Biochemist: The target is a Clostridium ImmA/IrrE family metallo-endopeptidase, or possibly one domain of it: MGRIIYLNGKDGINMEKIEIEKKTNEILSSYDILDIPVDPIDIAKRLNIKVFNRNFNSFSNDTVSGAIKKEDNNINIYVNEEDSIERKRFTIAHELGHYFLHLECNSQKEFVDMHRRTGYNTQLPKEKEANQFAAAILMPEKKVRELYKSINNLGVSESFIIEWLSERFFVSKPAIKFRLKNLGLI

The starting design is an 87-residue minibinder: MEDDDDELSEEEKELFLLAKGGDGKEIDDDDDEEMRRIIRPRRKRKLKKWLKLAKKMLEFAEENGPDEEQIKKLKDLIDELKKLIKS

Modelled complex:
């Protein structure tokens, strides 16, 4: 079973990363999701969370990437209809990160959380955690390490490795770059 | 941004619009199939390009450098690419 580790004021960011990685592995395992690319819409459906393409053009800028809303007993995720497929997939996973890590979805409280395109190096703690969750669930660590090692040992360029992995995981090149740095592989 | 609580921020205005707006179009099974249909041809073309490159790299390695480990890795990559193209 699990092991309780008593931590003495170590780097709290590292602790949160480890916990997020463990949580994403548990989610994938509980749904028997063994293959890549991971389908975040399938995960949302298993949670009874509907995903909507939404027109955000009436907003004053186009930095809005997604939102999560609880109204009555319904939880919905919204993605910018104009985003690429890869971007939409990451946004859905990001909002699921908020669902699993940040939101009191069992409370009677209604909420609307809107999330701007903040980049992978955001300083906002909850956005950083949601990005970590999204990266981990779309790009599971074990599979990333396996595939990275295989292609890197051929001596190909970093640019090729990033493009190769982006196609394998069906995510953007910036998302792969974020994940590889996050795992210490680059 | 986090220090601007005295007036409606751009984010607060947009949250208000989201709370009042309609839901848009739900992404359903037909939309998932359409996304796969768009991706499959793009992905297959890229994989075929990479397969051709990997075969050239293997040919060069077999003719010019007996690094058996590299040759095995290239053969494994080629096999993986063939599987991905077939799927």
């Amino acid at each position: 079973m699990g092991r309780i580790i008593y931590l003495n004021g170590k780097d709290g960011i590292n602790m949160e990363k480890i916990e997020i990685e463990k949580k994403t592995n548990e989610i994938l395992s509980s749904y028997d999701i063994l293959d890549i690319p991971v389908d975040p819409i399938d995960i949302a459906k298993r949670l009874n969370i509907k995903v909507f393409n939404r027109n955000f053009n009436s907003f004053s800028n186009d930095t809005v990437s997604g939102a999560i809303k609880k109204e009555d007993n319904n939880i919905n995720i919204y993605v910018n209809e104009e985003d690429s497929i890869e971007r939409k997939r990451f946004t859905i996973a990001h909002e699921l990160g908020h669902y699993f890590l940040h939101l009191e979805c069992n409370s009677q409280k209604e909420f609307v959380d809107m999330h701007r395109r903040t980049g992978y190096n955001t300083q906002l703690p909850k956005e950083k955690e949601a990005n970590q969750f999204a990266a981990a669930i779309l790009m599971p660590e074990k599979k990333v390490r396996e595939l990275y090692k295989s292609i890197n040992n051929l001596g190909v360029s970093e640019s090729f490795i990033i493009e190769w992995l982006s196609e394998r995981f069906f995510v953007s090149k910036p998302a792969i770059k974020f994940r590889l740095k996050n795992l210490g592989l680059i | 941004m986090e220090d601007d609580d005295d007036e409606l921020s751009e984010e607060e205005k947009e949250l208000f619009l989201l709370a009042k707006g309609g839901d848009g179009k739900e992404i359903d099974d037909d939309d998932d199939e359409e996304m796969r249909r768009i991706i499959r041809p793009r992905r297959k073309r890229k994989l075929k390009k990479w397969l051709k490159l990997a075969k050239k790299m293997l040919e060069f390695a077999e003719e010019n450098g007996p690094d058996e480990e590299q040759i095995k890795k290239l053969k494994d990559l080629i096999d993986e690419l063939k599987k991905l193209i077939k799927s």

Where does it sit?

Structural biologist: Every structure and binding outcome here is computed rather than measured. The binder's first helix and following loop lie along target strands carrying Val51, Phe52 and Met114. Its second and third helices meet a largely helical target surface that includes Ile85, Leu154, Trp164 and Glu167.

Biochemist: If we swap in E14W/E26I/Q70F, does the binder hold on any differently?

Structural biologist: Yes, it is predicted to lose hold. Binder Glu14 originally pairs with target Arg116, Glu26 rests against target Lys50 and Phe52, and Gln70 grazes target Leu154. The variant cannot be placed reliably, so the cause is unclear. The starting design remains the current lead.

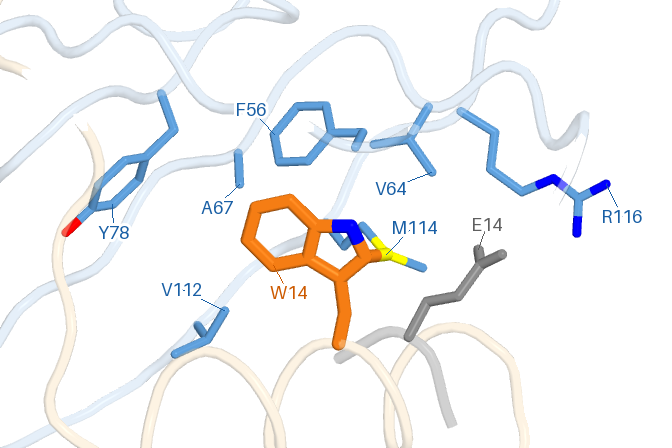
E14W is shown near target Met114 and Arg116, with the old side chain gray, the new one orange and target residues blue. Dashes in these pictures mark polar contacts in a single prediction; the text counts only contacts that most of the models share.

Biochemist: What verdict would you give L18Q/D23E/E80Y?

Structural biologist: Neutral; predicted binding is flat. In a shifted pose, binder Gln18 loses leucine's contacts, and Glu23 gives up a salt bridge to target Lys69 to sit near the like-charged target Glu71. Binder Tyr80 trades target Arg168 for packing against Leu154 and Trp164, which may compensate. The lead stays.

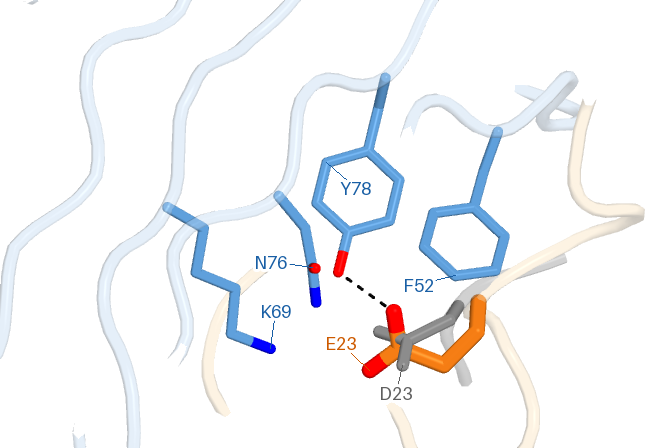
D23E is shown with target Phe52, Lys69 and Tyr78.

Biochemist: Is L17P an upgrade over the current lead?

Structural biologist: No, it's a predicted downgrade. Binder Leu17 only brushes target Arg54 and Phe59, yet with proline no dependable pose emerges. Proline lacks the backbone hydrogen a helix needs, so it may distort the first helix.

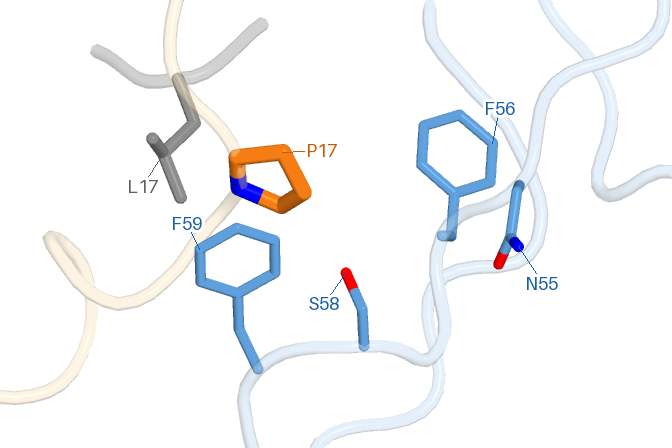
L17P is shown near target Phe56 and Phe59.

Biochemist: Does D23Y do anything to binding at all?

Structural biologist: Not really, it's modelled as neutral and isn't kept. Binder Asp23 bonds to target Lys69 and Tyr78. Tyrosine instead lies against target Arg54 and hydrogen-bonds to it through the backbone as the pose moves. The original salt bridge seems replaceable.

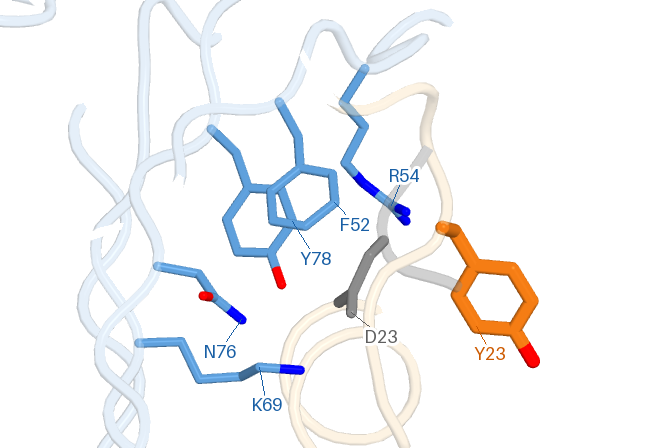
D23Y is shown with target Arg54, Lys69 and Tyr78.

Biochemist: Is M35V/I39L/L84V worse at binding than the current lead?

Structural biologist: Yes, it's predicted to be worse. Binder Met35 and Ile39 cover target Ile85, with Ile39 also reaching target Phe170, while binder Leu84 meets target Arg168. The variant has no trustworthy placement. All the replacements are hydrophobic, so shape and reach may matter here.

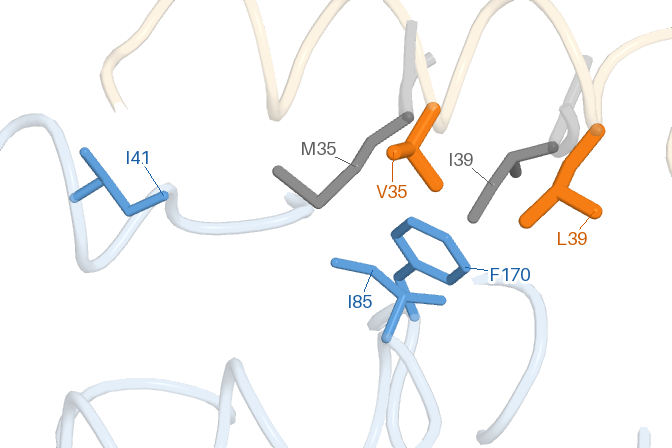
I39L and M35V are shown with target Ile41, Ile85 and Phe170.

Biochemist: Does E10N outperform the current lead?

Structural biologist: No, they're predicted to perform alike, so the lead stands. Binder Glu10 only skims target Ser60 and Arg116, and asparagine makes no lasting contact, suggesting little is at stake there.

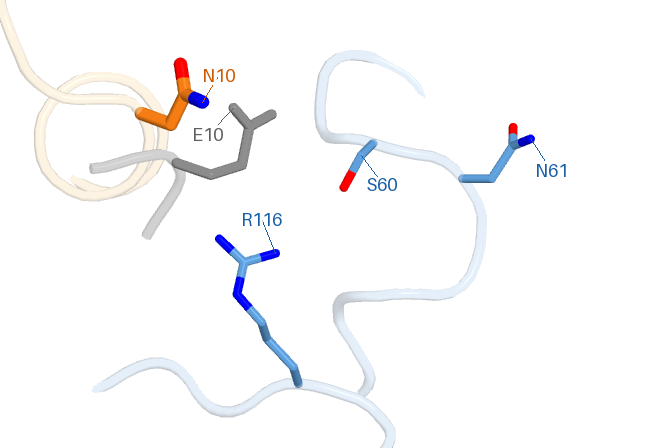
E10N is shown near target Ser60, Asn61 and Arg116.

Biochemist: With I27T/D29S/I38Y, does the binder's grip change?

Structural biologist: Yes, it's expected to loosen. Binder Ile27 pairs its backbone with target Val51 and nestles against that strand, Asp29 pairs with target Lys45, and binder Ile38 has no regular partner. No reliable pose remains. Weaker anchoring of the loop is plausible, though no substitution is isolated.

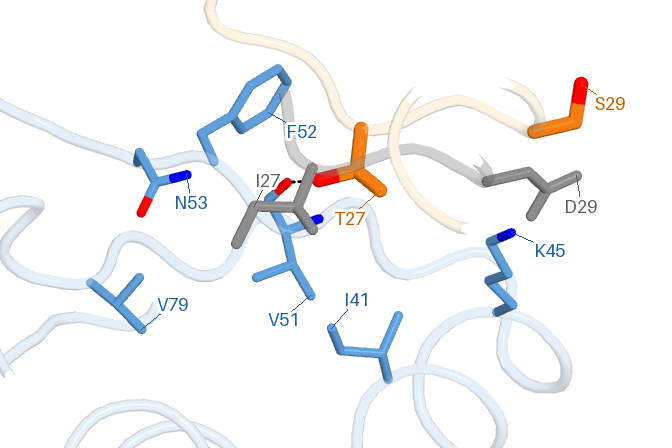
I27T and D29S are shown with target Lys45, Val51 and Phe52.

Biochemist: What's the verdict on L15M/M35Y/L84Y?

Structural biologist: Neutral; computed binding is level, and none is kept. Binder Met15 loses most of leucine's packing along target Val112 to Met114. Binder Tyr35 meets target Phe170 instead of Ile85, and binder Tyr84 stays on target Arg168. New contacts from binder Arg43 to target Glu167 may offset the loss.

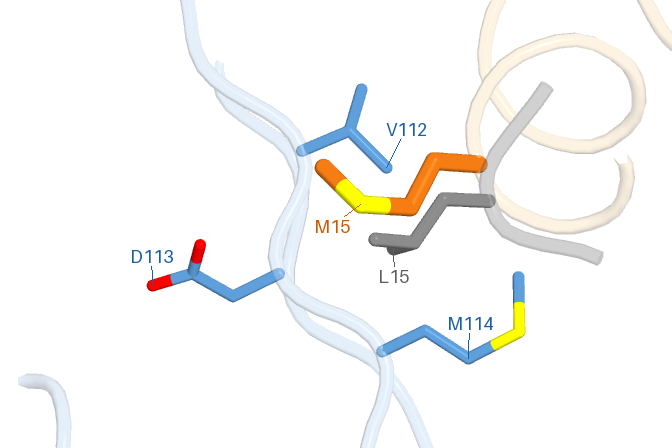
L15M is shown with target Val112, Asp113 and Met114.

Biochemist: Is E26V an upgrade?

Structural biologist: No, the prediction is a downgrade. Binder Glu26 lies across target Lys50 and Phe52, whereas the valine variant finds no convincing pose. The earlier isoleucine here also branches close to the backbone, so that shape may suit this loop poorly.

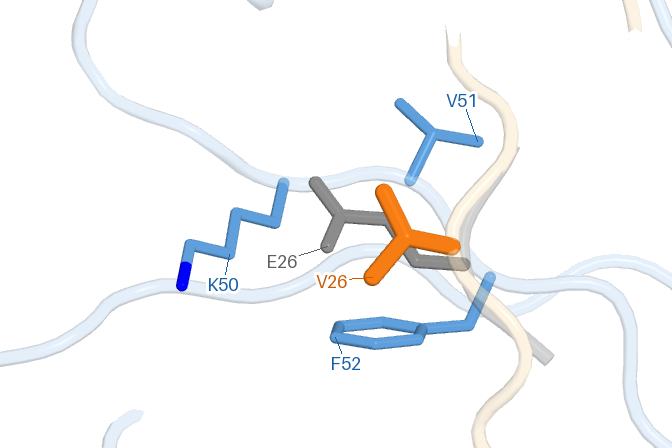
E26V is shown with target Lys50, Val51 and Phe52.

Biochemist: Does L77F do anything to binding?

Structural biologist: Yes, it strengthens predicted binding. Binder Leu77, in the third helix, touches target Ile151, Leu154 and Trp164. Phenylalanine keeps those and reaches target Phe160, so the larger ring probably fills this hydrophobic patch better. The pose also shifts, rearranging the first helix's contacts. This becomes the current lead.

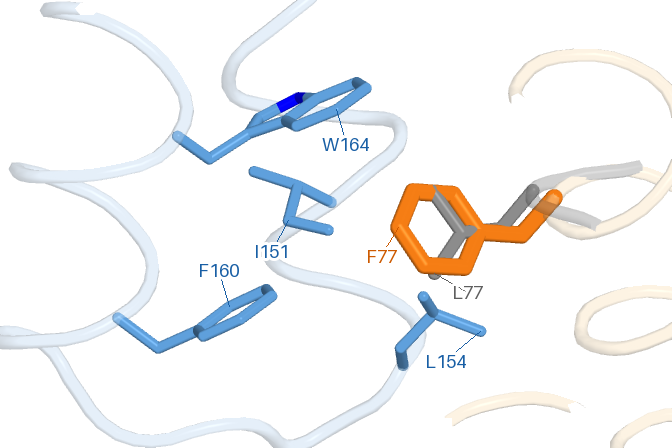
L77F is shown with target Ile151, Leu154, Phe160 and Trp164.

Biochemist: Is adding D28T/R43Q/L47Y worse than that lead?

Structural biologist: No, it's predicted to be better. Binder Arg43 sits near target Arg168, positive beside positive. Glutamine removes that pairing, hydrogen-bonds to target Glu167's backbone and lies against target Phe170. Binder Tyr47 settles on target Trp164 and Arg168, where leucine hardly reaches Trp164. Binder Thr28 loses a faint touch on target Lys45. Charge relief and added packing may both help in the adjusted pose, and all three carry forward.

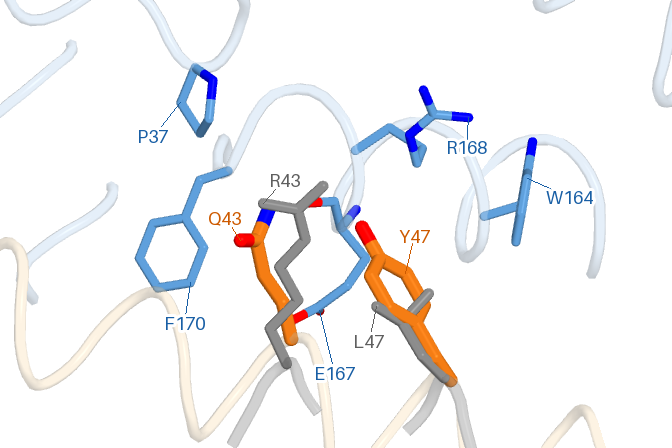
R43Q and L47Y are shown with target Trp164, Glu167, Arg168 and Phe170.

Biochemist: Does A19Y/K25D/M57L outperform the current lead?

Structural biologist: No, their modelled binding is alike. Binder Tyr19 exchanges a backbone bond to target Lys69 for hydrogen bonds to target Glu71 and Glu110. Binder Asp25 keeps the backbone pairing with target Asn53, and position 57 stays off the interface. The new contacts bring no evident gain, so the lead is unchanged.

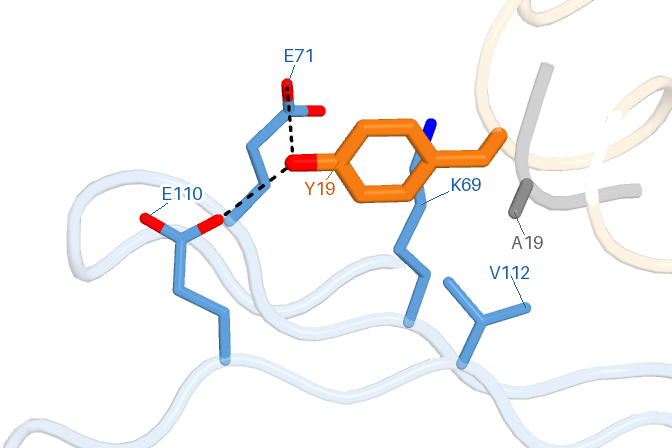
A19Y is shown with target Lys69, Glu71, Glu110 and Val112.

Biochemist: If we swap in R42H/Q43G/L84W, does it hold on differently?

Structural biologist: Yes, its predicted hold is far weaker, with no credible pose. In the lead, binder Arg42 forms a salt bridge with target Glu86, Gln43 bonds to target Glu167, and Leu84 meets target Trp164 and Arg168. Histidine may forfeit the bridge, glycine may loosen the helix, and tryptophan may crowd its neighbours; this step cannot separate them.

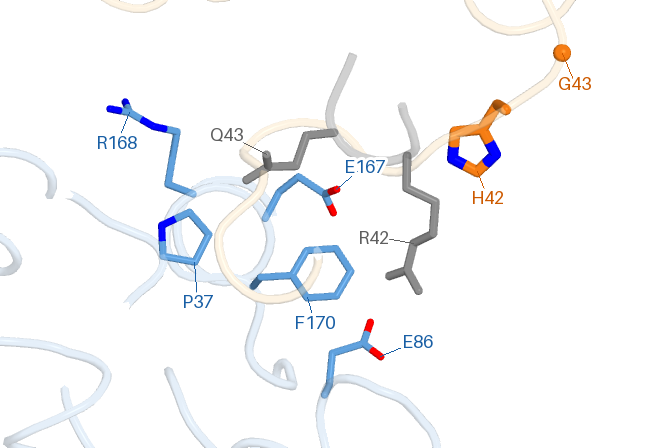
R42H and Q43G are shown near target Glu86, Glu167 and Phe170, with the variant laid onto the earlier design's pose.

Biochemist: How would you judge E14K/E26P/I27L?

Structural biologist: Favourable; predicted binding goes up. Binder Lys14 keeps only target Phe59 among glutamate's partners. Binder Pro26 retains target Lys50 and Phe52, while binder Leu27 keeps the backbone bond to target Val51 and gains target Ile41. The pose shifts, and binder Thr28 now also bonds to Val51. A stiffer, better-seated loop may explain the gain, but the credit belongs to the set, which joins the current lead.

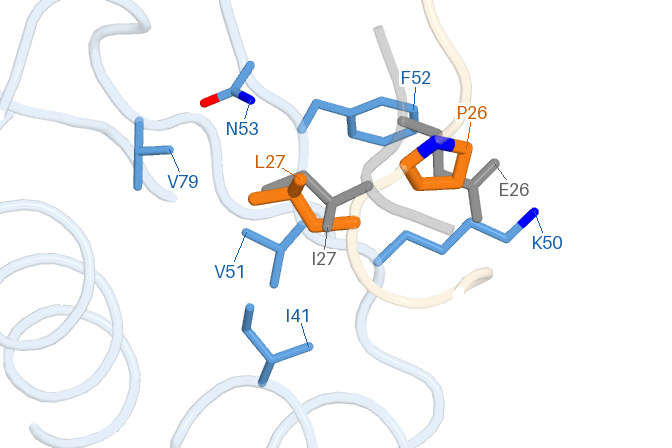
I27L and E26P are shown with target Ile41, Lys50, Val51 and Phe52.

Biochemist: Is I39V/R42Q/M57L an upgrade on that?

Structural biologist: No, it's a large predicted downgrade. Binder Val39 keeps target Phe170 but loses Ile85. Binder Gln42 loses arginine's salt bridges to target Glu86 and Glu167, and position 57 still has no partner. The pose moves, and binder Thr28 loses contacts too. Lost charge pairing and shorter reach are both plausible causes.

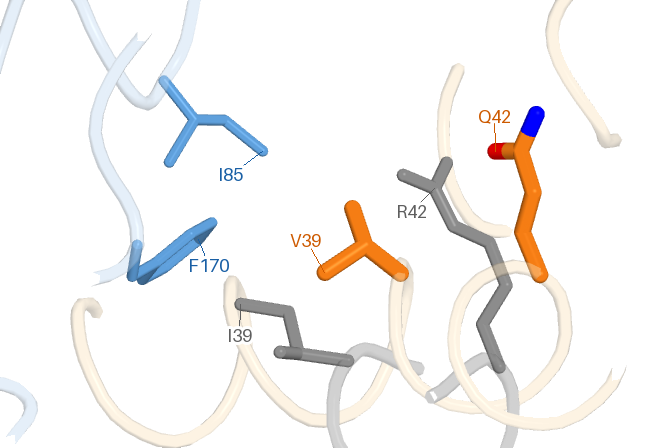
I39V and R42Q are shown with target Ile85 and Phe170, with the old binder laid onto the new pose.

Biochemist: Does E33D/M35I/L53E affect binding at all?

Structural biologist: Not really, it's computed to be neutral. Binder Ile35 trades methionine's contact with target Asp39 for target Ile41, Ile85, Lys88 and Arg89. Binder Asp33 just grazes target Ile41, and binder position 53 stays clear. Meanwhile binder Ile39 loses target Ile85, perhaps cancelling any gain. The lead stays.

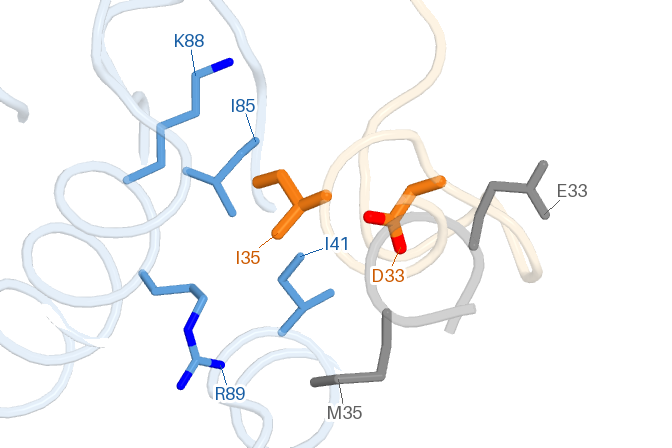
M35I and E33D are shown with target Ile41, Ile85, Lys88 and Arg89, with the old binder laid onto the new pose.

Biochemist: Is R40N/K46F/F77M worse than the current lead?

Structural biologist: Yes, far worse in the prediction. Binder Asn40 drops a hydrogen bond to target Ile36's backbone. Binder Phe46 adds packing but gives up the salt bridge to target Glu163. Binder Met77 retains only target Trp164 from the hydrophobic patch. That fits a preference for phenylalanine there, although all three may contribute.

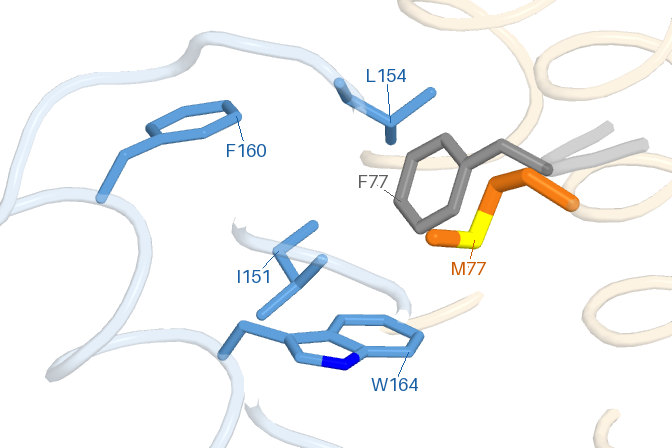
F77M is shown with target Ile151, Leu154, Phe160 and Trp164.

Biochemist: Does F16G/L27A/L84V outperform the current lead?

Structural biologist: No, it's predicted to underperform by a wide margin. Binder Ala27 loses leucine's packing and backbone bond to target Val51, and binder Thr28 loses contacts as the pose shifts. Binder Val84 no longer reaches target Trp164 or Arg168. Binder Phe16 only brushes target Lys69, but glycine there could destabilize the helix.

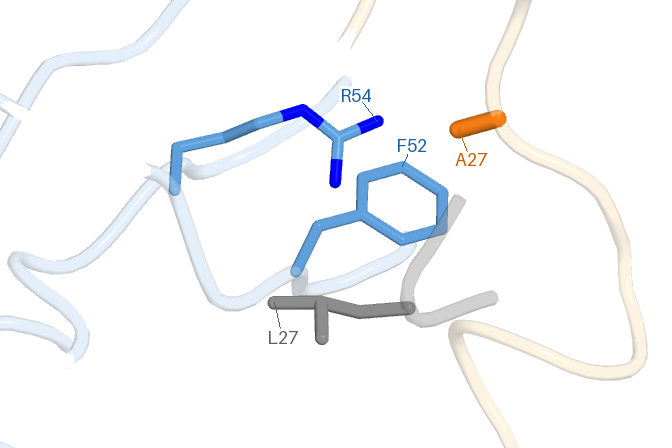
L27A is shown near target Phe52 and Arg54, with the old binder laid onto the new pose.

Biochemist: Which design comes out best overall?

Structural biologist: The one combining L77F, D28T/R43Q/L47Y and E14K/E26P/I27L. Its predicted binding is far better than the start's, and its interface is modelled with confidence: MEDDDDELSEEEKKLFLLAKGGDGKPLTDDDDEEMRRIIRPRQKRKYKKWLKLAKKMLEFAEENGPDEEQIKKLKDFIDELKKLIKS

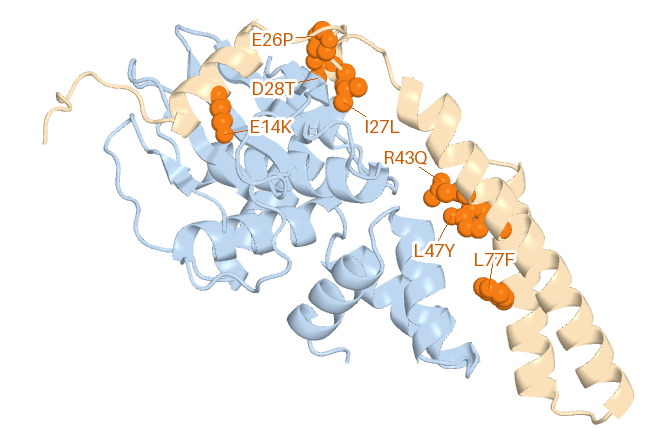
The final complex shows the target in pale blue and the binder in pale orange, with side chains that differ from the start as orange spheres.

Biochemist: So what does this target want from a binder?

Structural biologist: The predictions favor broad hydrophobic coverage of target Ile151, Leu154, Phe160 and Trp164. Binder Phe77 has the clearest support, because it improves the design on its own. Binder Tyr47, Trp50, Leu81 and Leu84 join it around Trp164.

Beside that patch, they favor positive side chains at binder positions 42 and 46, facing target Glu86, Glu163 and Glu167, with neutral glutamine at 43 near target Arg168 and isoleucine at 39 spanning target Ile85 and Phe170. Along the target's Val51 strand, they favor the binder's Pro26, Leu27 and Thr28, which combine packing with hydrogen bonds to the target backbone. These preferences come from grouped substitutions, so each is less certain.

They disfavor proline at binder position 17 and valine at 26. Sets that put glycine in a helix, shorten the side chains at 27 or 84, or replace Arg42 also fare poorly. Extra contacts alone are a weak guide, since several variants gain them with no change in predicted binding.